The J domain of the chaperone protein DnaJ from Hyphomonas neptunium presents a chemically mixed site. A helical surface carries lysine and arginine side chains among tyrosine, methionine and alanine, and beside it runs a largely polar loop. A binder has to cover the nonpolar atoms while accommodating the charged and polar groups that it takes away from water. Here the binder is an antibody Fv, with residues numbered sequentially along each chain and not by an antibody numbering scheme.

The target sequence is: DYYEVLGVERGVDEKALKSAYRKLAMKYHPDQNAGDTAAEDKFKEVGEAYAILSDPQKRAAYDRYG

The starting design is: VH: QVQLQQSGAELVRAGSSVKMSCKASGYTFTDGVMNWVKQRPGQGLEWIGYIDPANDVTSYNEKFKGKTTLTVDRSSSTAYMQLRSLTSEDAAVYFCARTFFVVTDDEARQEVSWGQGTTLTVSS VL: DIQMTQTTSSLSASLGDRVTISCRASQDVIGVLNWYQQKPDGTVKLLIYYADLLASGVPSRFSGSGSGTDYSLTISNLEHEDIATYFCQQMNELPTTFGGGTKLEIK

Predicted complex (target, then binder):
């Protein structure tokens, strides 16, 4: 679940969503986690979640079809 | 105050190798990675790779694998970049740049500090 | 690799002007984008990170915006010290890549 990946509630507003994404993306960035494959996977997972939830049309589709 | 002091300009013959340095001060050297960036006139900036001083893990741009070796000396807080088999295409200004993310419960921000650059000239 | 394009290679403006420098990525970089200033003496500093966050010590007349593949740096109330070349950089995937730069001159 993308909301769980970002650690936010389903009703989260755009500002809070962006803030949550940025914090996690910085935490798992390869510049801070060199050679850590688990962190690399998490960075990609966090990015995928935000790419979907930050676009209103993609978010609406995700909320409807899961 | 973070400072990255790079070694002086180099004039080196084609076919040989050069090793340049980047001495860090003003922060804990193992906090963040040290990047290296190439700047040729008219070609902009190219990322060469980085090294994590905490564990010596490196990541290289594929374009520069085989050309470059990144190392650190933790005791002197100095990062090094070696370029081998020099050609005229290697003539450029080379920068070191430290990137670091501060992530706490209440804060998330990025720090980036650049060295002054080292000019490499390659002679025939 | 993600290509970063700054289509305007140079621009000229007057003191006090407001200018906008554009940067386009070949694919979505989801806001993981920095802006740098390179002064004529070659020194480089971070202006903006994560597309719109102002780096420490940078004047508020600098601002960033954009999402997806399209990003912009805006400089308001141009001062003589803003003569520089400006680069964008995506940090969403390795290899991290830079735009070709936009040189700002002041009349």
């Amino acid at each position: 679940d993308y909301y769980e990946v970002l650690g936010v509630e389903r009703g989260v507003d755009e500002k809070a969503l962006k803030s949550a994404y940025r914090k996690l993306a910085m935490k798992y960035h390869p510049d801070q986690n060199a050679g850590d494959t688990a962190a690399e996977d998490k960075f990609k997972e966090v990015g995928e979640a935000y790419a979907i939830l930050s676009d209103p049309q993609k978010r609406a589709a995700y909320d409807r079809y899961g | 105050q973070v400072q990255l002091q790079q070694s002086g300009a180099e004039l080196v013959r084609a076919g040989s190798s050069v090793k340049m340095s980047c001495k860090a001060s003003g922060y804990t050297f193992t906090d963040g990675v040290m990047n290296w960036v190439k700047q040729r006139p008219g070609q902009g900036l190219e990322w060469i790779g980085y090294i994590d001083p905490a564990n010596d893990v490196t990541s290289y741009n594929e374009k520069f694998k085989g050309k470059t070796t990144l190392t650190v000396d933790r005791s002197s807080s100095t990062a090094y970049m070696q370029l081998r088999s020099l050609t005229s295409e290697d003539a450029a200004v080379y920068f070191c740049a430290r990137t670091f993310f501060v992530v706490t419960d209440d804060e998330a921000r990025q720090e980036v500090s650049w060295g002054q650059g080292t000019t490499l000239t390659v002679s025939s | 690799d993600i290509q970063m394009t700054q289509t305007t290679s140079s621009l000229s403006a007057s003191l006090g002007d407001r200018v906008t420098i554009s940067c386009r990525a070949s694919q979505d970089v989801i806001g993981v984008l920095n802006w740098y200033q390179q002064k004529p003496d070659g020194t480089v500093k971070l202006l903006i990170y994560y597309a719109d966050l102002l780096a420490s010590g940078v004047p508020s007349r600098f601002s960033g915006s954009g999402s997806g593949t399209d990003y912009s740096l805006t400089i308001s109330n141009l001062e003589h010290e803003d003569i520089a070349t400006y680069f964008c950089q995506q940090m969403n995937e390795l290899p991290t890549t830079f735009g070709g730069g936009t040189k700002l001159e002041i009349k």

All structures and effects on binding described here are computed, and none is measured. In the starting model, the heavy chain covers the target's loop around Asp31, Gln32 and Ala34, and its CDR-H3 extends over target Lys23, Met26 and Lys27. The light chain lies mainly against the helices, where light Asp52 forms salt bridges with target Lys18 and Arg22.

## Step 1: light position 55

Our model suggests that aspartate in place of light Ala55 has little effect on recognition of the target. Neither residue makes a steady contact with it from this CDR-L2 position, so the added charge probably finds no partner. The starting design is kept.

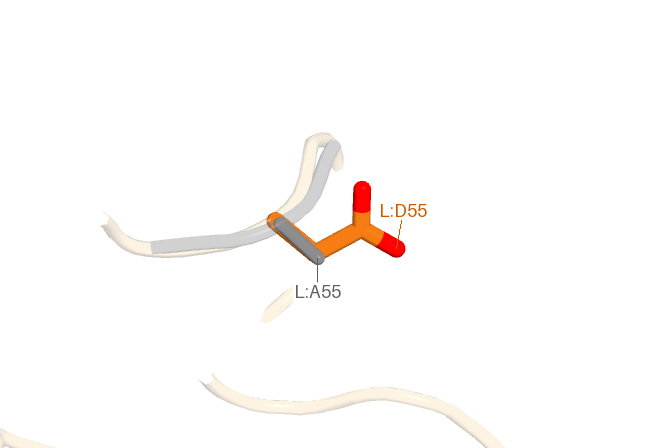
Aspartate (orange) in place of light Ala55 (gray), with no target residue close enough to appear in the blue used for the target in these close-ups. In every panel, a dashed line is a polar contact in that particular model; the description keeps to bonds found in a majority of the models.

## Step 2: light position 92

For leucine in place of light Asn92, the predicted effect on binding is about neutral. The asparagine, in CDR-L3, only grazes target Phe43, whereas leucine packs against it, a natural pairing of nonpolar groups. However, light Ile30 loses its backbone hydrogen bond to target Tyr21, and light Met91 no longer packs against target His29. Gain and loss may cancel, and the swap is not adopted.

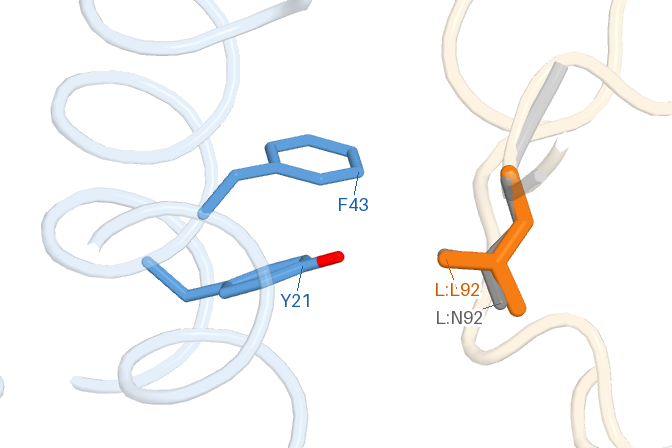
Leucine in place of light Asn92, with target Tyr21 and Phe43.

## Step 3: heavy position 101

In silico, valine in place of heavy Phe101 should leave affinity about the same. The phenylalanine, in CDR-H3, lies against target Met26, His29, Asp31 and Gln32, with a backbone hydrogen bond to Gln32. Valine retains only the packing with Met26 and Gln32.

Elsewhere, heavy Ala108 reaches target Met26, and heavy Thr99 exchanges its hydrogen bond to target Asp31 for packing. Heavy Phe100 leaves target Gln32, and light Ile30 loses its backbone bond to target Tyr21. The aromatic ring seems dispensable, but removing it brings no advantage, so Phe101 stays.

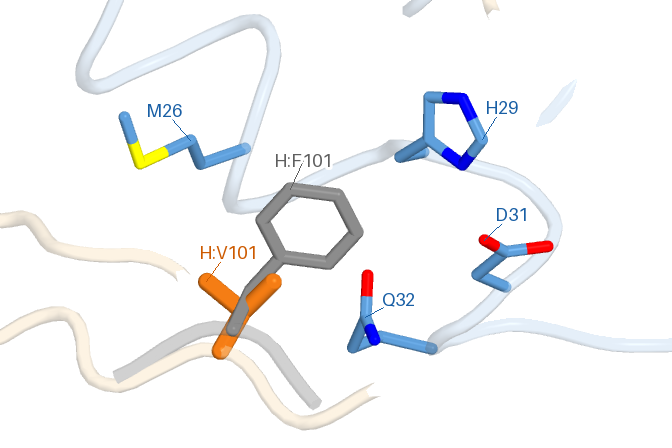
Valine in place of heavy Phe101, with target Met26, His29, Asp31 and Gln32.

## Step 4: heavy position 33

Our model suggests that tyrosine in place of heavy Val33 greatly hinders recognition of the target. Valine, in CDR-H1, rests against target Asp31. Tyrosine keeps that contact, extends to target Gln32 and Ala34, and hydrogen-bonds to the backbone of target Asn33 and Ala34. Meanwhile, heavy Asp52 loses target Ala34, and heavy Thr99 loses its hydrogen bond to target Asp31. The large ring may disturb the fit around the loop by more than its own contacts repay. Valine is retained.

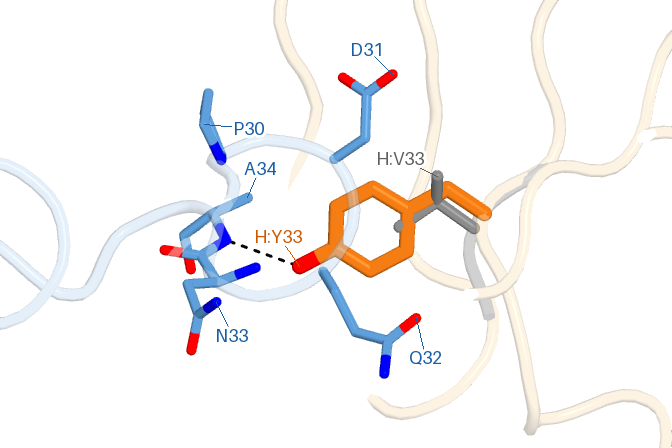
Tyrosine in place of heavy Val33, with the target loop from Pro30 to Ala34.

## Step 5: light position 30

For leucine in place of light Ile30, the predicted effect on binding is favorable. Both residues, in CDR-L1, form a backbone hydrogen bond to target Tyr21 and pack against target Tyr21, Gly47 and Ala51. Leucine also reaches target Tyr50. The side chains are isomers, so the likely difference is shape: branching farther from the backbone may suit this largely nonpolar patch. The Leu30 variant becomes the best design so far.

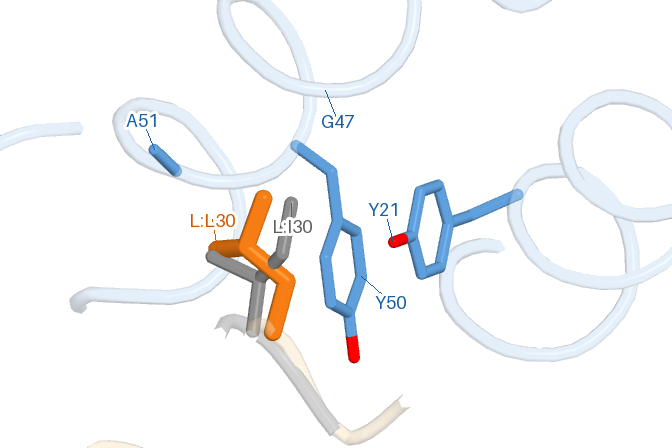
Leucine in place of light Ile30, with target Tyr21, Gly47, Tyr50 and Ala51.

## Step 6: heavy position 99

In silico, valine in place of heavy Thr99 should lower affinity for the target. Threonine, in CDR-H3, hydrogen-bonds to target Asp31, while valine has a methyl group where the hydroxyl was and can only pack against it. A carboxylate plausibly prefers a polar neighbor. The bond itself is unlikely to be the whole explanation, since it also disappears in step 3 without a net cost. Threonine stays.

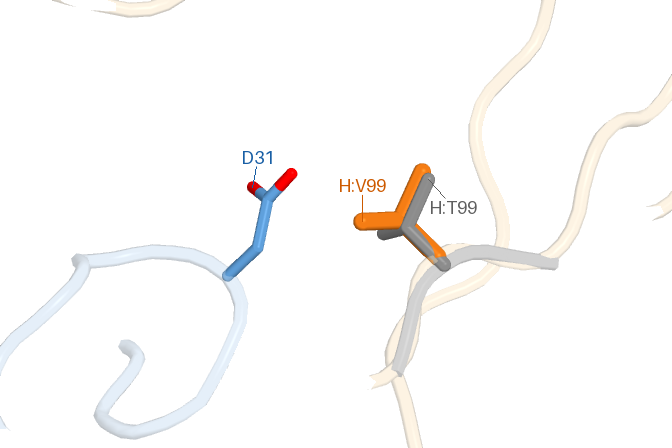
Valine in place of heavy Thr99, with target Asp31.

## Step 7: light positions 31 and 92

Our model suggests that isoleucine in place of light Gly31, together with phenylalanine in place of light Asn92, enhances recognition of the target. Glycine has no steady contact, but isoleucine packs against target Lys18, Tyr21, Arg22 and Tyr50. Lysine and arginine have hydrocarbon stems beneath their charged tips, so a nonpolar side chain can suit them as well as the aromatic rings.

Phe92 settles against target Phe43, where asparagine made only a glancing contact, and heavy Phe101 loses its contact with target Asp31. The gain cannot be assigned to either swap alone, and both are carried forward.

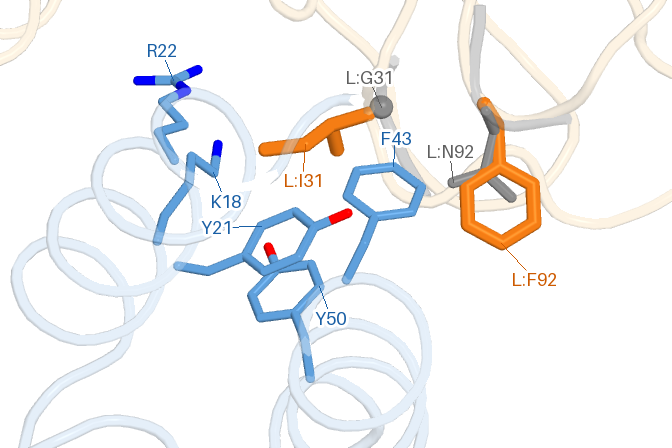
Isoleucine in place of light Gly31 and phenylalanine in place of light Asn92, with target Lys18, Tyr21, Arg22, Phe43 and Tyr50.

## Step 8: heavy position 99 and light position 31

For lysine in place of heavy Thr99 with asparagine in place of light Ile31, the predicted effect on binding is unfavorable. Thr99 by now simply packs against target Asp31, and lysine hardly reaches that residue, forming no salt bridge despite the opposite charge. Asn31 gives up isoleucine's broad packing and only brushes target Lys18 and Tyr50. Although light Met91 regains its packing with target His29, both swapped positions lose contact, and either could account for the decline. Neither swap is kept.

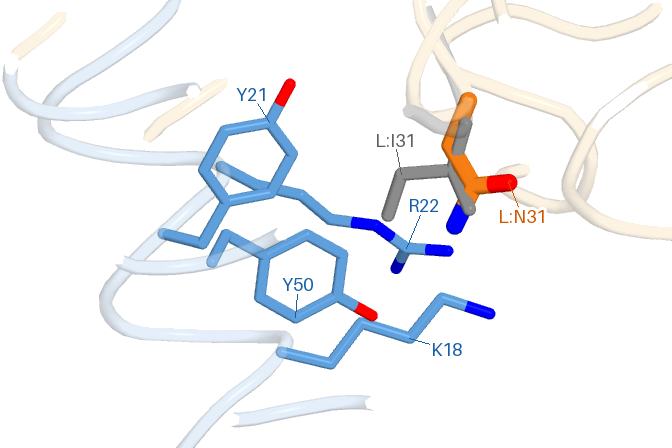
Asparagine in place of light Ile31, with target Lys18, Tyr21, Arg22 and Tyr50.

## Step 9: heavy position 104 and light position 53

In silico, tryptophan in place of both heavy Thr104 and light Leu53 should lower affinity sharply. Thr104, in CDR-H3, has a backbone hydrogen bond to target Lys23, whereas Trp104 has no steady contact. In CDR-L2, Trp53 keeps leucine's packing against target Arg22 and adds Met26. Heavy Phe101 also picks up target Asp31, and light Met91 packs against target His29. The lost backbone bond may signal a shifted CDR-H3, but either bulky ring could be responsible for the outcome. Both swaps are discarded.

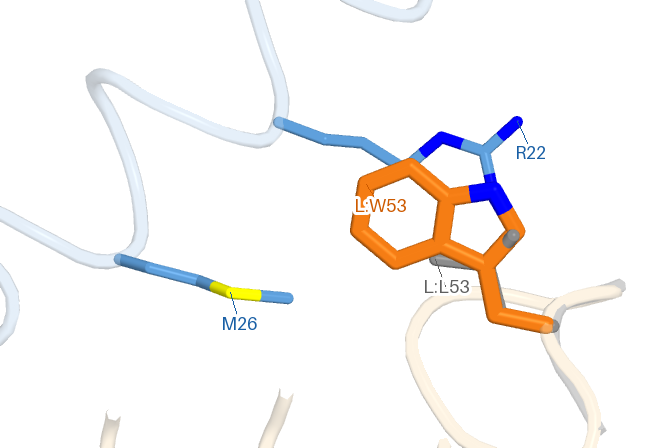
Tryptophan in place of light Leu53, with target Arg22 and Met26.

## Step 10: light position 50

Our model suggests that glutamate in place of light Tyr50 scarcely affects recognition of the target. This CDR-L2 tyrosine has a backbone hydrogen bond to target Arg22 and packs against target Arg22, Ala25 and Met26. Glutamate preserves all of this except the Ala25 contact. Heavy Phe101 gains target Asp31 and light Met91 gains packing with target His29, while light Ile31 loses target Tyr50. A negative charge near this basic helix may offset the missing ring, although no salt bridge appears. The tyrosine remains.

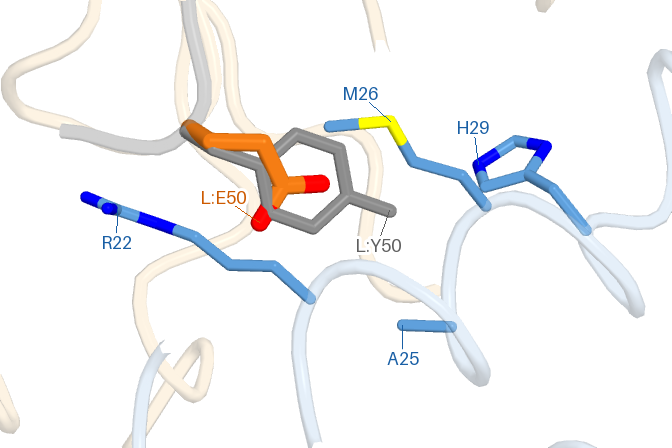
Glutamate in place of light Tyr50, with target Arg22, Ala25, Met26 and His29.

## Step 11: light positions 31 and 92

For glutamate in place of light Ile31 with glycine in place of light Phe92, the predicted effect on binding is unfavorable. Glu31 forms a salt bridge with target Arg22 and both hydrogen-bonds to and packs against target Tyr50, but it loses isoleucine's packing with target Lys18, Tyr21 and Arg22. Gly92 is left almost clear of target Phe43, and heavy Phe101 regains target Asp31. Polar bonds must repay the cost of shedding water, and here they apparently fail to make up for the packing lost across the pair. Ile31 and Phe92 are retained.

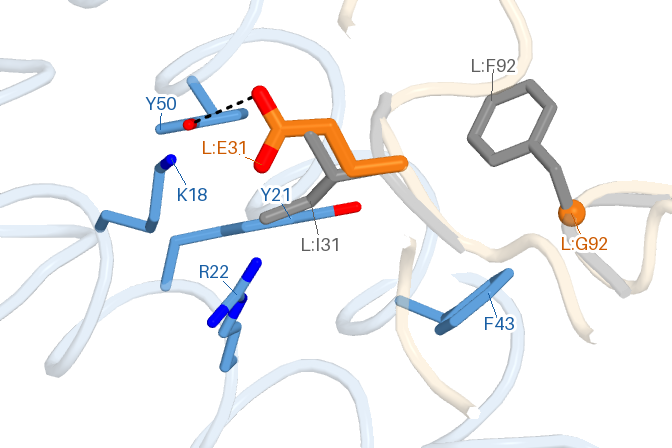
Glutamate in place of light Ile31 and glycine in place of light Phe92, with target Lys18, Tyr21, Arg22, Phe43 and Tyr50.

## Step 12: light position 32

In silico, alanine in place of light Val32 should raise affinity for the target. Valine, in CDR-L1, only skims target Tyr21 and His29. Alanine has no steady contact, and light Phe92 also stops packing against target Phe43. The contacts do not explain the gain, though a smaller side chain might let the loop settle more easily. The Ala32 variant becomes the best design so far.

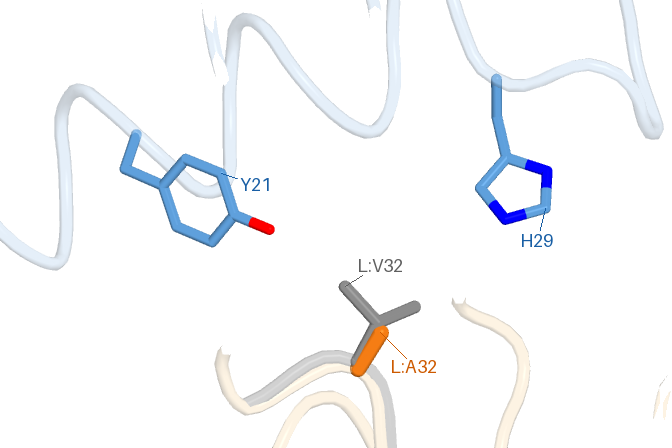
Alanine in place of light Val32, with target Tyr21 and His29.

## Step 13: heavy position 57 and light position 50

Our model suggests that serine in place of heavy Val57, together with arginine in place of light Tyr50, severely hinders recognition of the target. In CDR-H2, serine keeps little of valine's contact with target Ala34, and heavy Tyr50 loses its packing there too. Light Arg50 retains the backbone bond to target Arg22 and the packing with Arg22 and Met26, but it loses target Ala25 and brings a positive charge close to Arg22. Light Tyr49 also loses target Met26. Repulsion is a plausible cause, although this step cannot separate it from the loosening around Ala34. Neither swap is adopted.

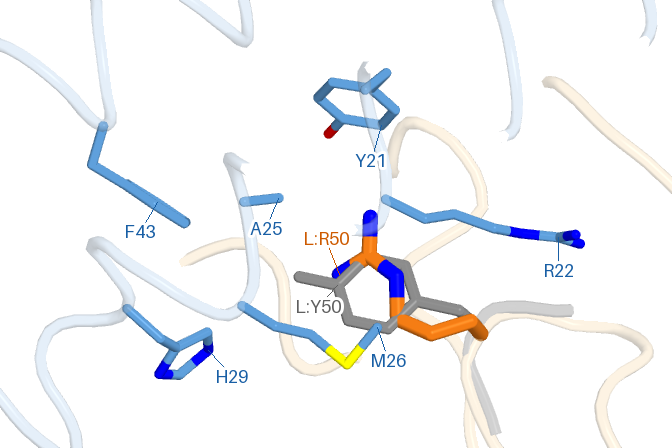
Arginine in place of light Tyr50, with nearby target residues including Arg22, Ala25 and Met26.

## Step 14: light position 50

For lysine in place of light Tyr50, the predicted effect on binding is strongly unfavorable. Lysine keeps the backbone bond to target Arg22 and the packing with Arg22 and Met26, losing only Ala25. Glutamate makes the same contacts in step 10 at no evident cost, so the positive charge beside a basic helix is the likelier problem. The same reasoning fits the arginine in step 13. Tyrosine is kept.

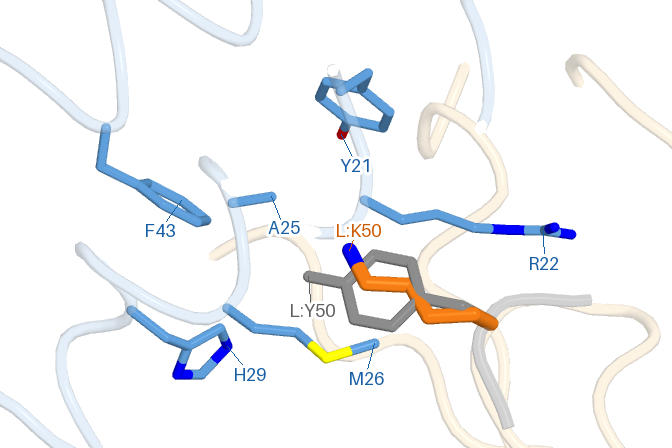
Lysine in place of light Tyr50, with nearby target residues including Arg22, Ala25 and Met26.

## Step 15: heavy position 57

In silico, glutamate in place of heavy Val57 should make little difference to affinity. Both side chains pack against target Ala34. Glutamate presumably supplies that contact through its hydrocarbon stem, while its charge gains no partner on the target. The best design so far is unchanged.

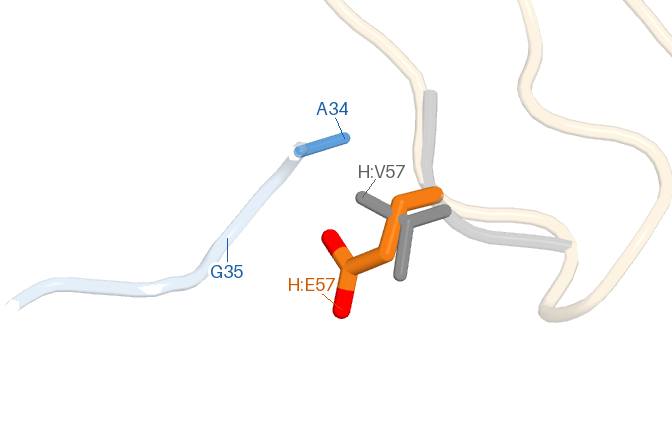
Glutamate in place of heavy Val57, with target Ala34 and Gly35.

## Step 16: heavy position 55 and light position 30

Our model suggests that phenylalanine in place of both heavy Asn55 and light Leu30 hinders recognition of the target. Asn55, in CDR-H2, lightly touches target Ala34, while Phe55 has no steady contact. Light Leu30 at this stage packs against target Tyr21, Gly47 and Ala51. Phe30 exchanges Gly47 for target Tyr50 and keeps the backbone bond to Tyr21, and light Phe92 returns to target Phe43. The ring at light 30 may fit less closely, or the one at heavy 55 may be left exposed, but the pair does not distinguish these possibilities. Both swaps are dropped.

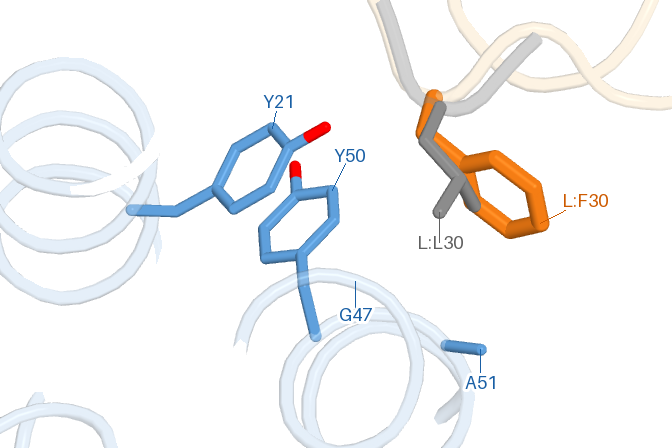
Phenylalanine in place of light Leu30, with target Tyr21, Gly47, Tyr50 and Ala51.

## The resulting design and what the target favors

The best design overall comes from step 12 and carries Leu30, Ile31, Ala32 and Phe92 in the light chain, with the heavy chain unchanged. It is predicted to bind far better than the starting design, and its interface is modelled with confidence.

Its sequence is: VH: QVQLQQSGAELVRAGSSVKMSCKASGYTFTDGVMNWVKQRPGQGLEWIGYIDPANDVTSYNEKFKGKTTLTVDRSSSTAYMQLRSLTSEDAAVYFCARTFFVVTDDEARQEVSWGQGTTLTVSS VL: DIQMTQTTSSLSASLGDRVTISCRASQDVLIALNWYQQKPDGTVKLLIYYADLLASGVPSRFSGSGSGTDYSLTISNLEHEDIATYFCQQMFELPTTFGGGTKLEIK

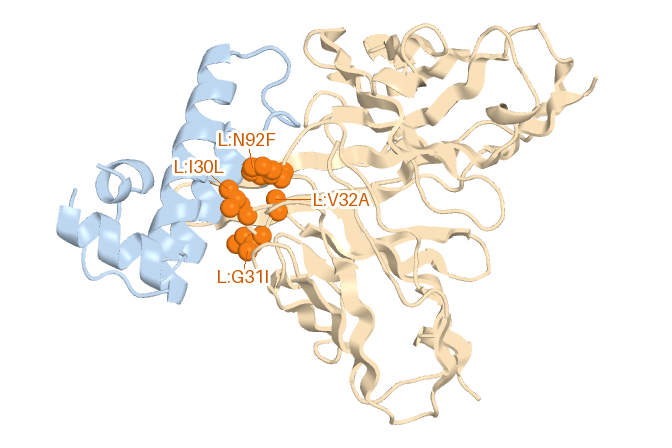
The whole final complex, with the target in pale blue, the binder in pale orange and the side chains that differ from the start as orange spheres.

On the target's helices, the predictions favor medium-sized aliphatic side chains from CDR-L1, followed by a small one. Light Leu30 covers target Tyr21, Gly47 and Ala51, light Ile31 lies among target Lys18, Tyr21, Arg22 and Tyr50, and alanine is preferred to valine at light 32. The support for Ile31 and Phe92 comes from paired swaps, and Phe92 has no steady contact in the final model. In CDR-L2, light Asp52 pairs with target Lys18 and Arg22, while light 50 accepts tyrosine or glutamate.

Around the target's loop, the predictions favor keeping compact valine at heavy 33 and polar threonine at heavy 99. Heavy Tyr50 hydrogen-bonds to the backbone of target Pro30, heavy 57 can meet target Ala34 with valine or glutamate, and heavy 101 tolerates phenylalanine or valine against target Met26 and Gln32. Heavy Val103 packs along the basic helix, and heavy Thr104 and Asp105 hold target Lys23 through backbone hydrogen bonds.

The predictions argue most clearly against a positive charge at light 50 and a bulky tyrosine at heavy 33. Less directly, they discourage polar replacements for light Ile31 and the paired large rings at heavy 104 and light 53 or at heavy 55 and light 30. Across this site, they favor side chains of suitable shape and charge over those that merely add contacts.